# Fitting a minibinder to a HEAT repeat surface

How do you cover an oily patch of protein when charged side chains stand all around it? Burying leucines and valines can pay well, but pulling water away from an arginine or aspartate is costly unless it finds another partner. That is the problem posed by this site on a HEAT repeat domain-containing protein from Phycisphaerales.

The target sequence: MLRTTVVSIFTFALLTGTPVGCAPKVKVKPDFDSAVPQDRLAAVAKARRINDESAVEPLIRMLASDDPLMRLVASDTLVQITGEDFGYDPAANETERREAAERWTSWYTSQKDAPSGRAGL

The starting binder, 88 residues long: MKELLEQVEDEKFKEFIEKKVEELERLAEEEGEDTSKEKLKIAKIISAYRIAKTMDDEGREMLIDIVRKRLKGKTKDAKEFMIKQLEQ

This is the structural model for those sequences.
């Protein structure tokens, strides 16, 4: 069989390395930029545990993920950390998701440049 | 959806999800509901199940918590079944 179908194998198969099986102990490294979904989710879990406001930017980037689970987890975590939601619906179509993510980005940018107007939290 | 379910190894979970999808399809026909959002919720539940099996306790509990509170409506039974299977 030609290996062209392997082109779609995603790096996930290489990084997880786990065949079919009940292997509940996968060693993951928290990393919002990892191609491995477990690593990204571990980064989210850490951000939630320590209420890490520095994770807001990578979480906003996750709102654009092709993976609906990542979108769900990122949106929930953003609400938990910031108290805002800006109308993001992880189940909405791509246009609606993009528009809401742009509202998140605009808000985040204004917070970084804000002169200490933290009352808007 | 069928392709996602074929990757699920837990036969009880797969059977339960198949029943929920059939139920959603009947509701769509009888009540004229747009069930596309509910089907997307089912896909999220399947994905969460598969990933949670490979994560440590913290990551798995996070996924369970988020799914429990964010996925509501006609898929409630499916998420609770997922949680039950993960906690075994």
């Amino acid at each position: 069989m030609l290996r062209t179908t392997v082109v779609s194998i995603f790096t996930f198969a290489l990084l997880t390395g786990t065949p079919v099986g009940c292997a509940p102990k996968v060693k993951v490294k928290p990393d919002f930029d990892s191609a491995v979904p477990q690593d990204r989710l571990a980064a989210v879990a850490k951000a939630r545990r320590i209420n890490d406001e520095s994770a807001v930017e990578p979480l906003i980037r996750m709102l654009a993920s092709d993976d609906p689970l990542m979108r769900l987890v990122a949106s929930d975590t953003l609400v938990q950390i910031t108290g805002e939601d800006f109308g993001y619906d992880p189940a909405a179509n791509e246009t609606e998701r993009r528009e809401a993510a742009e509202r998140w980005t605009s808000w985040y940018t204004s917070q970084k440049d804000a002169p200490s107007g933290r009352a808007g939290l | 959806m069928k392709e996602l379910l074929e990757q699920v190894e837990d036969e009880k979970f797969k059977e339960f999800i198949e029943k929920k999808v059939e139920e959603l399809e009947r509701l769509a026909e009888e009540e004229g509901e747009d069930t596309s959002k509910e089907k997307l919720k089912i896909a999220k539940i399947i994905s969460a199940y598969r990933i949670a099996k490979t994560m440590d306790d913290e990551g798995r509990e996070m996924l369970i918590d988020i799914v429990r509170k964010r996925l509501k409506g006609k898929t409630k039974d499916a998420k609770e079944f997922m949680i039950k299977q993960l906690e075994q």

The binder's third and fourth helices lie across target L41, P68, L69, L72 and V73, bordered by R48, R49, R71, D76 and D89. All structures here are computer models, and all outcomes are predictions drawn from them, not measurements. Each round mutates the current lead, initially the starting binder.

## Round 1: E9→D and L63→E

Binder E9, in a loop, has no steady target contact, while L63 in helix 4 rests on target L41 and L69. Is the mutant stronger or weaker?

Weaker, by prediction, so both mutations are dropped. No reliable pose emerges. A charge between two leucines is the likely problem, though the changes are not tested separately.

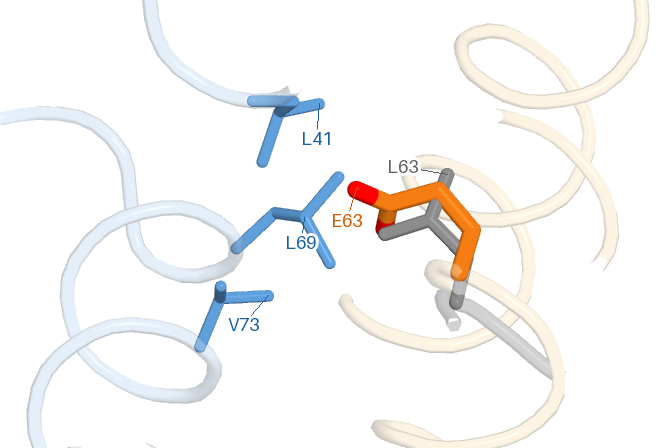
L63→E laid onto the earlier pose near target L41, L69 and V73, with the old side chain gray, the new one orange and target residues blue. Here and below, any dashes link polar atoms that lie close in one sampled model; a bond that most other predictions lack is treated as absent in the text.

## Round 2: M55→Q and E58→K

Binder loop residue M55 touches target Q38, L41 and A42. Nearby E58 touches target A45 and forms a salt bridge with R49. Does this pair improve affinity?

No, predicted affinity is poorer. The binder shifts, Q55 moves to target L69, and K58 only grazes Q38. Losing both a nonpolar contact and a charge pair probably loosens this end.

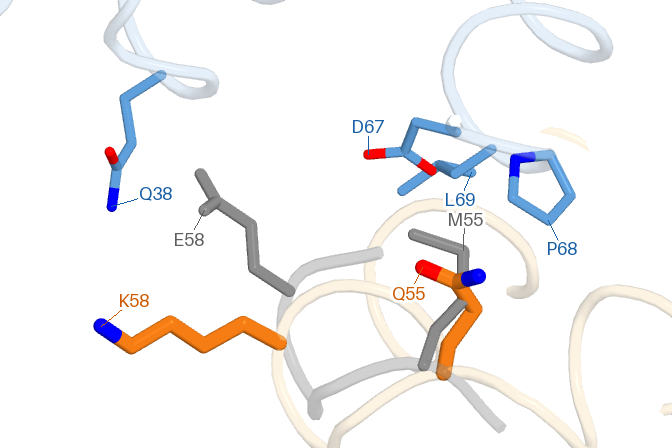
M55→Q and E58→K near target Q38, D67, P68 and L69, with the old binder laid onto the new pose.

## Round 3: A48→L and R70→Q

Binder A48 in helix 3 meets target L69. R70 in helix 4 lies against target L72 and pairs with D76. Is this change favourable?

No, it is predicted to be unfavourable. L48 still meets target L69, but Q70 merely brushes L72, and binder L63 loses both leucine contacts. Extra bulk may push the surfaces apart, or the lost charge may matter.

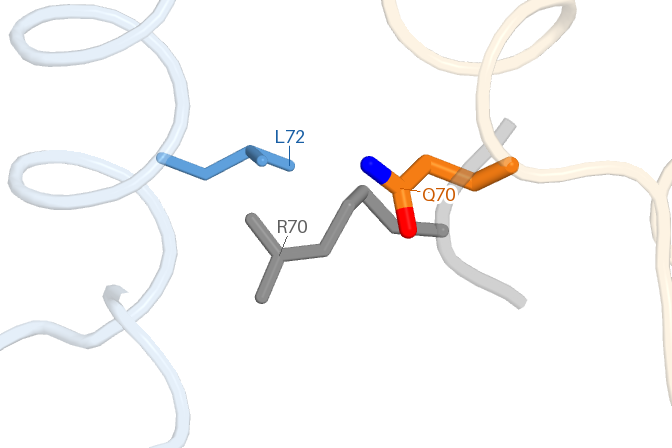
R70→Q near target L72, with the old binder laid onto the new pose.

## Round 4: K37→R and R70→K

Binder K37 in helix 3 has no steady partner, while R70 bridges to target D76. Does exchanging their residue types undermine the current lead?

No, modelled binding keeps pace, and the lead stays unchanged. R37 skims target D89 and A91. K70 touches target L72 and D76 without the salt bridge, suggesting that this bridge is dispensable.

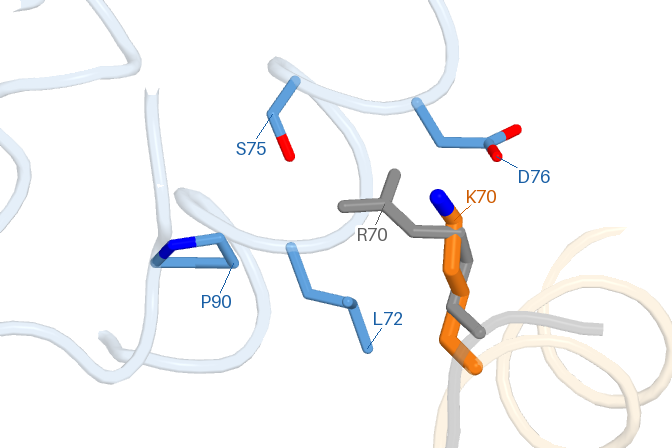
R70→K beside target L72, S75, D76 and P90.

## Round 5: M62→F

Binder M62 in helix 4 nestles among target L41, V44, A45 and R48. Which word fits the phenylalanine variant, stronger or weaker?

Much weaker, the model predicts, with no dependable pose. Flexible methionine can presumably follow contours that a rigid ring cannot.

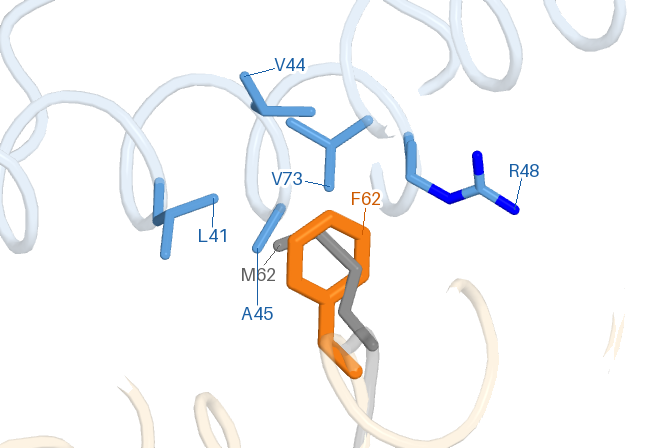
M62→F among target L41, V44, A45, R48 and V73.

## Round 6: K53→Y

Binder K53 in helix 3 makes no lasting target contact. Is binding weaker or stronger with tyrosine?

Predicted binding is weaker, and the pose becomes uncertain. The contacts offer no explanation.

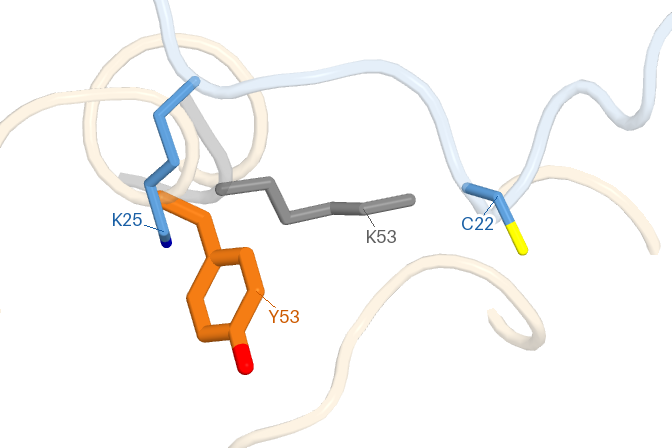
K53→Y near target C22 and K25.

## Round 7: E9→Q and D56→I

Both binder residues sit in loops without steady target partners. Does removing their charges bring better affinity?

No, computed affinity is far poorer, with no convincing pose. Contacts cannot explain this, although D56 may help shape the turn between the two binding helices.

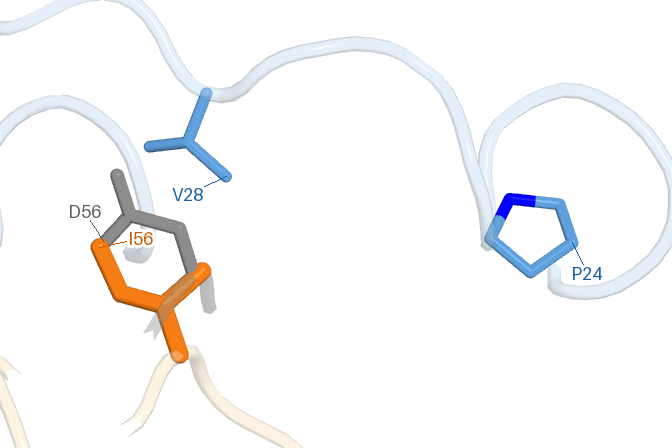
D56→I near target P24 and V28.

## Round 8: M55→W

Binder M55 fits against target Q38, L41 and A42. Would tryptophan be favourable here?

No, the prediction is strongly unfavourable, and the binder finds no trustworthy placement. The ring is probably too large for this spot.

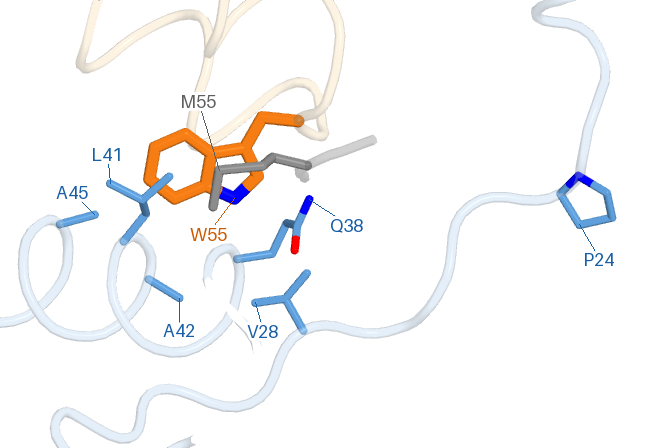
M55→W near target P24, V28, Q38, L41, A42 and A45.

## Round 9: K44→Q

Binder K44 in helix 3 leans on target P68. Does glutamine undermine what already works?

No, it builds on it with a large predicted gain and becomes the current lead. Q44 keeps target P68, hydrogen-bonds to its backbone and reaches L72. Binder K37 also gains a salt bridge with target D89. A neutral side chain is probably easier to bury here than a charged one.

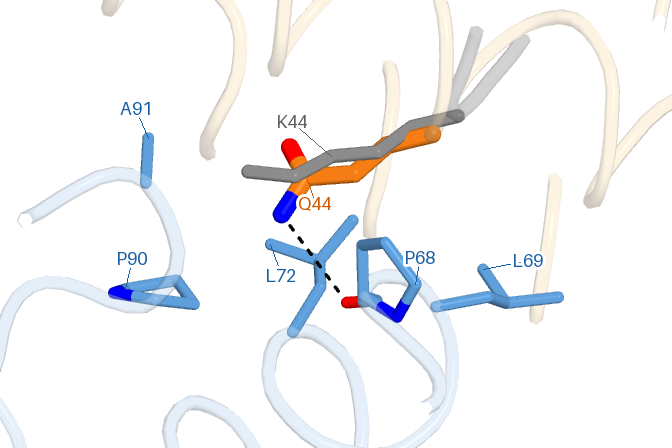
K44→Q beside target P68, L69, L72, P90 and A91.

## Round 10: L63→G and I66→L

In helix 4, binder L63 covers target L41 and L69, while I66 touches R48, L72, V73 and D76. Stronger or weaker?

Weaker in the model, so the lead stands. G63 hardly reaches the target, L66 loses target L72, and binder Q44 loses its hydrogen bond. Glycine likely leaves a gap and softens the helix, though either mutation could contribute.

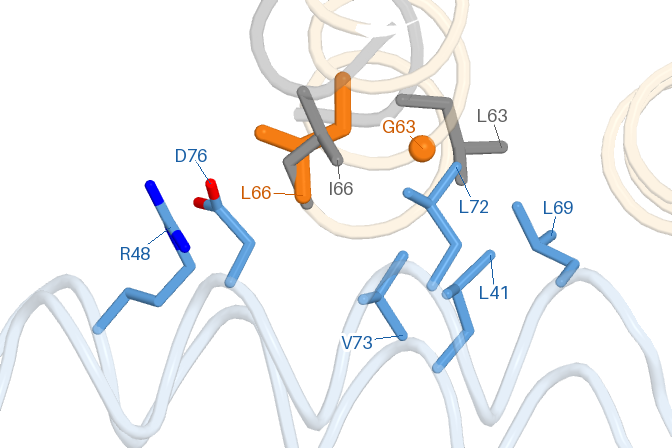
I66→L and L63→G against target L41, R48, L69, L72, V73 and D76.

## Round 11: L40→E and S47→Y

In helix 3, binder L40 touches target P68 and A91, and S47 touches L69. Does the pair weaken or strengthen binding?

It strengthens predicted binding, and both mutations join the lead. E40 keeps the old contacts and adds a salt bridge to target R71, while Y47 spreads across D67, P68 and L69. Either gain could account for the result. Binder Q44 loses its hydrogen bond, which therefore seems optional.

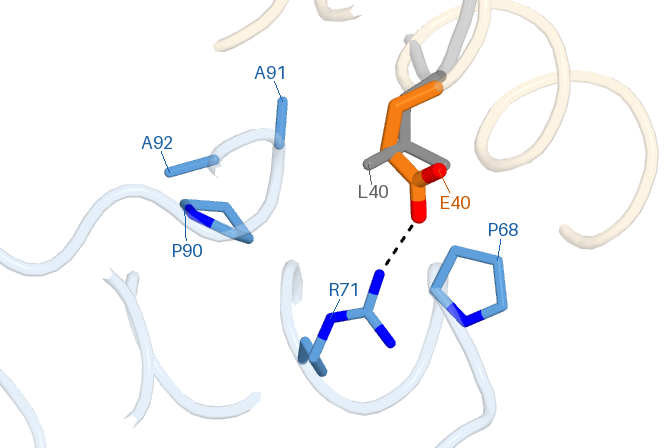
L40→E near target P68, R71, P90, A91 and A92.

## Round 12: E40→L and Y47→Q

Binder E40 pairs with target R71, and Y47 covers D67, P68 and L69. Do these replacements give better affinity?

No, expected affinity falls. The salt bridge disappears and Q47 reaches only target L69. Binder Q44 regains its hydrogen bond, but that apparently cannot compensate.

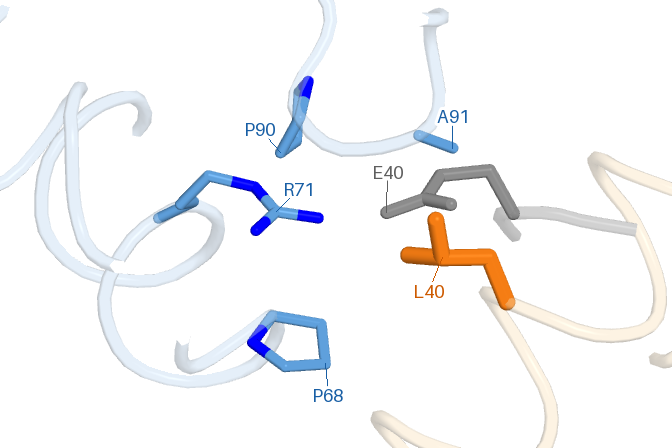
E40→L near target P68, R71, P90 and A91.

## Round 13: Q44→F and I66→Q

Binder Q44 touches target P68 and L72, and I66 spans R48, L72, V73 and D76. Is this combination favourable?

No, it is computed to be highly unfavourable. F44 trades target P68 for L69, and binder K37 loses its salt bridge. Q66 hydrogen-bonds to target D76 but abandons its other neighbours, probably a poor exchange for nonpolar packing.

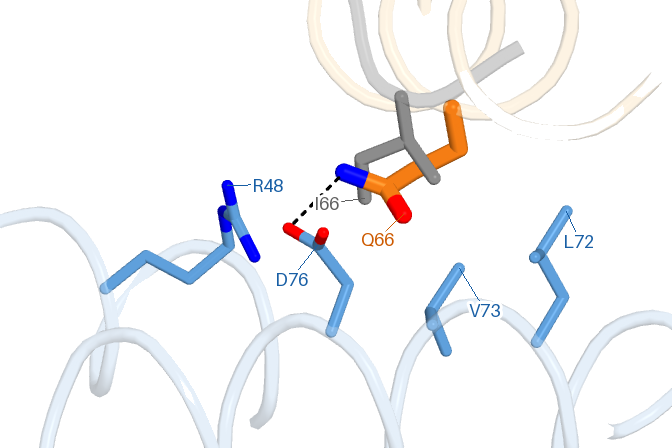
I66→Q beside target R48, L72, V73 and D76.

## Round 14: K41→E and G59→K

Binder K41 in helix 3 touches target A91, while G59 in helix 4 has no steady contact. Do these mutations undermine the lead?

No, they improve predicted binding and are both carried forward. E41 only grazes target A91, but K59 lies across A42 and A45. Lysine's hydrocarbon stem may cover these alanines while steadying the helix better than glycine, though the pair shares the credit.

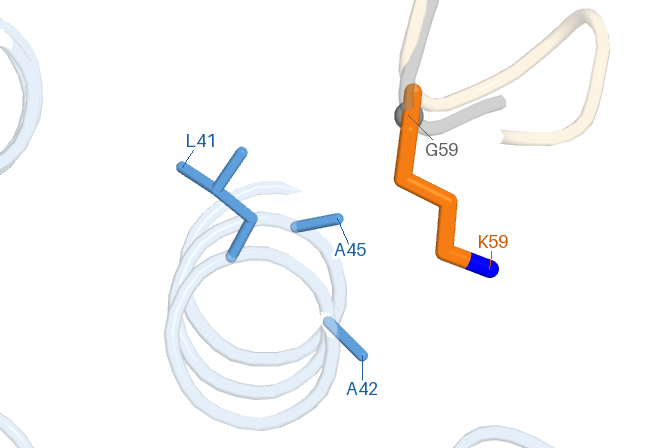
G59→K beside target L41, A42 and A45.

## Round 15: I51→M and I66→R

Binder I51 in helix 3 rests on target P37, Q38 and L41, and I66 on R48, L72, V73 and D76. Is stronger or weaker the better description?

Far weaker, according to the model. The binder docks differently, with M51 against target L41, V44, A45, R48 and V73, and R66 at P68. In the earlier pose, arginine would probably clash with the like charge of target R48.

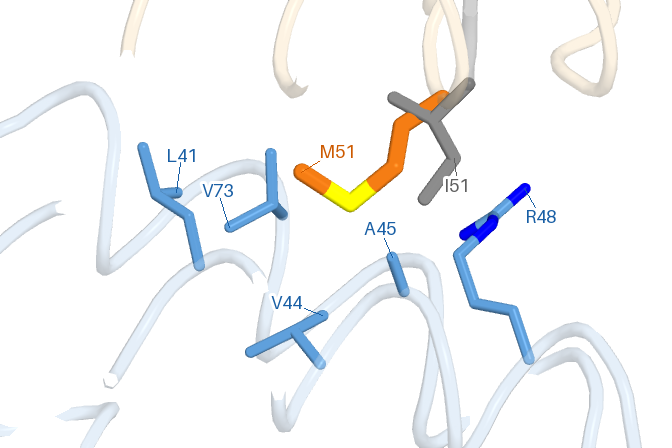
I51→M near target L41, V44, A45, R48 and V73, with the old binder laid onto the new pose.

## Round 16: Q44→Y and T54→V

Binder Q44 touches target P68 and L72, while T54 in helix 3 hydrogen-bonds to Q38. Weaker or stronger?

Neither, as predicted binding is about equal, and the lead is retained. The pose changes, placing Y44 on target P37, L41 and L69, with V54 brushing R48. This tie says little about either mutation in the earlier pose.

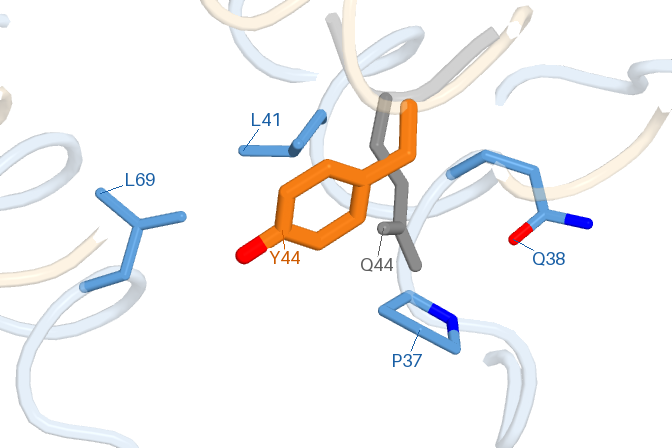
Q44→Y near target P37, Q38, L41 and L69, with the old binder laid onto the new pose.

## Round 17: A48→V and K59→R

Binder A48 meets target L69, and K59 covers A42 and A45. Do larger side chains raise affinity?

No, they lower predicted affinity. R59 keeps the alanine contacts, but V48 scarcely touches target L69 and L72, and binder T54 loses its hydrogen bond. As in round 3, bulk at binder position 48 may disturb the fit.

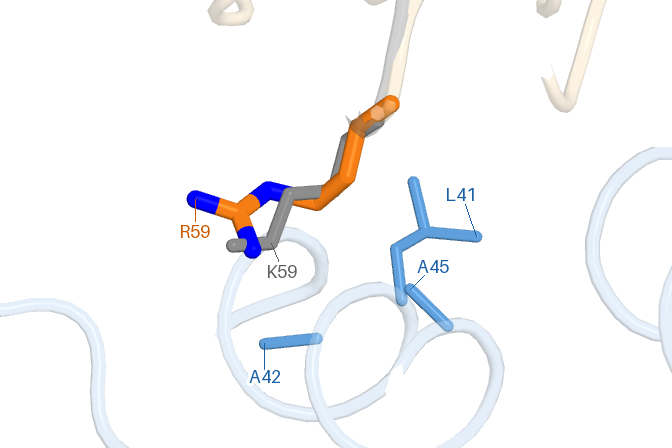
K59→R beside target L41, A42 and A45.

## Round 18: E40→L and Y47→N

Binder E40 engages target R71 and A91, and Y47 lies over D67, P68 and L69. Are these replacements favourable?

No, predicted binding drops sharply. In a different pose, L40 lands on target V26 and Q38, and N47 on L41, A42 and A45. The original pair likely helps hold the binder's orientation.

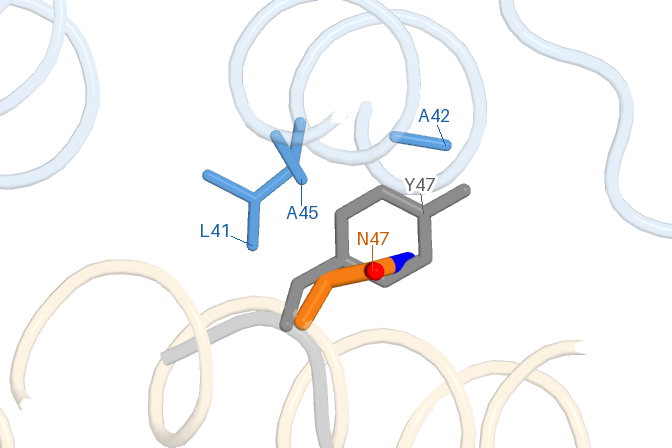
Y47→N near target L41, A42 and A45, with the old binder laid onto the new pose.

## What this target wants

The best design comes from round 14 and carries L40→E, K41→E, K44→Q, S47→Y and G59→K. Its modelled interface is confident, and its predicted binding far exceeds the start's.

The final sequence: MKELLEQVEDEKFKEFIEKKVEELERLAEEEGEDTSKEKEEIAQIIYAYRIAKTMDDEKREMLIDIVRKRLKGKTKDAKEFMIKQLEQ

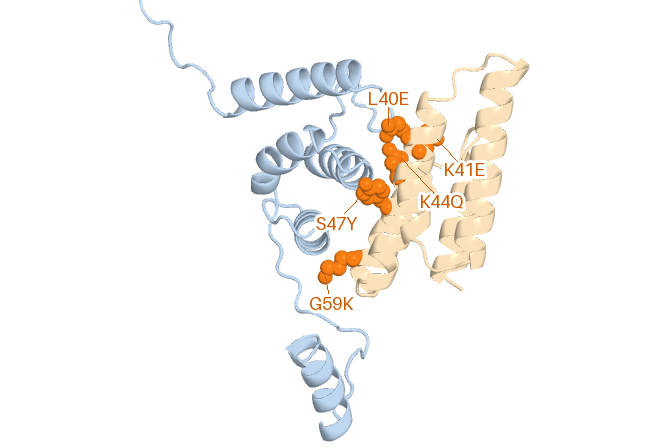
The final complex, with the target pale blue, the binder pale orange and side chains that differ from the start as orange spheres.

The predictions favour a closely fitted nonpolar core. Binder I51, M55, M62 and L63 surround target L41, I66 covers target L72 and V73, and small A48 meets target L69. Near target P68, they favour neutral glutamine at binder position 44 and a broad tyrosine at 47.

At the rim, they favour complementary charges: binder K37 with target D89, E40 with R71, E58 with R49, and K69 and R70 with D76, though lysine seems tolerable at 70. Binder T54 offers a hydrogen bond to target Q38, and K59 covers target A42 and A45.

The clearest things to avoid in the binder are aromatic rings at 55 and 62. Paired mutations also argue, less firmly, against bulk at 48, glycine or charge at 63, and polar side chains at 66. Even positions without target contacts, such as 53, can change the predicted outcome.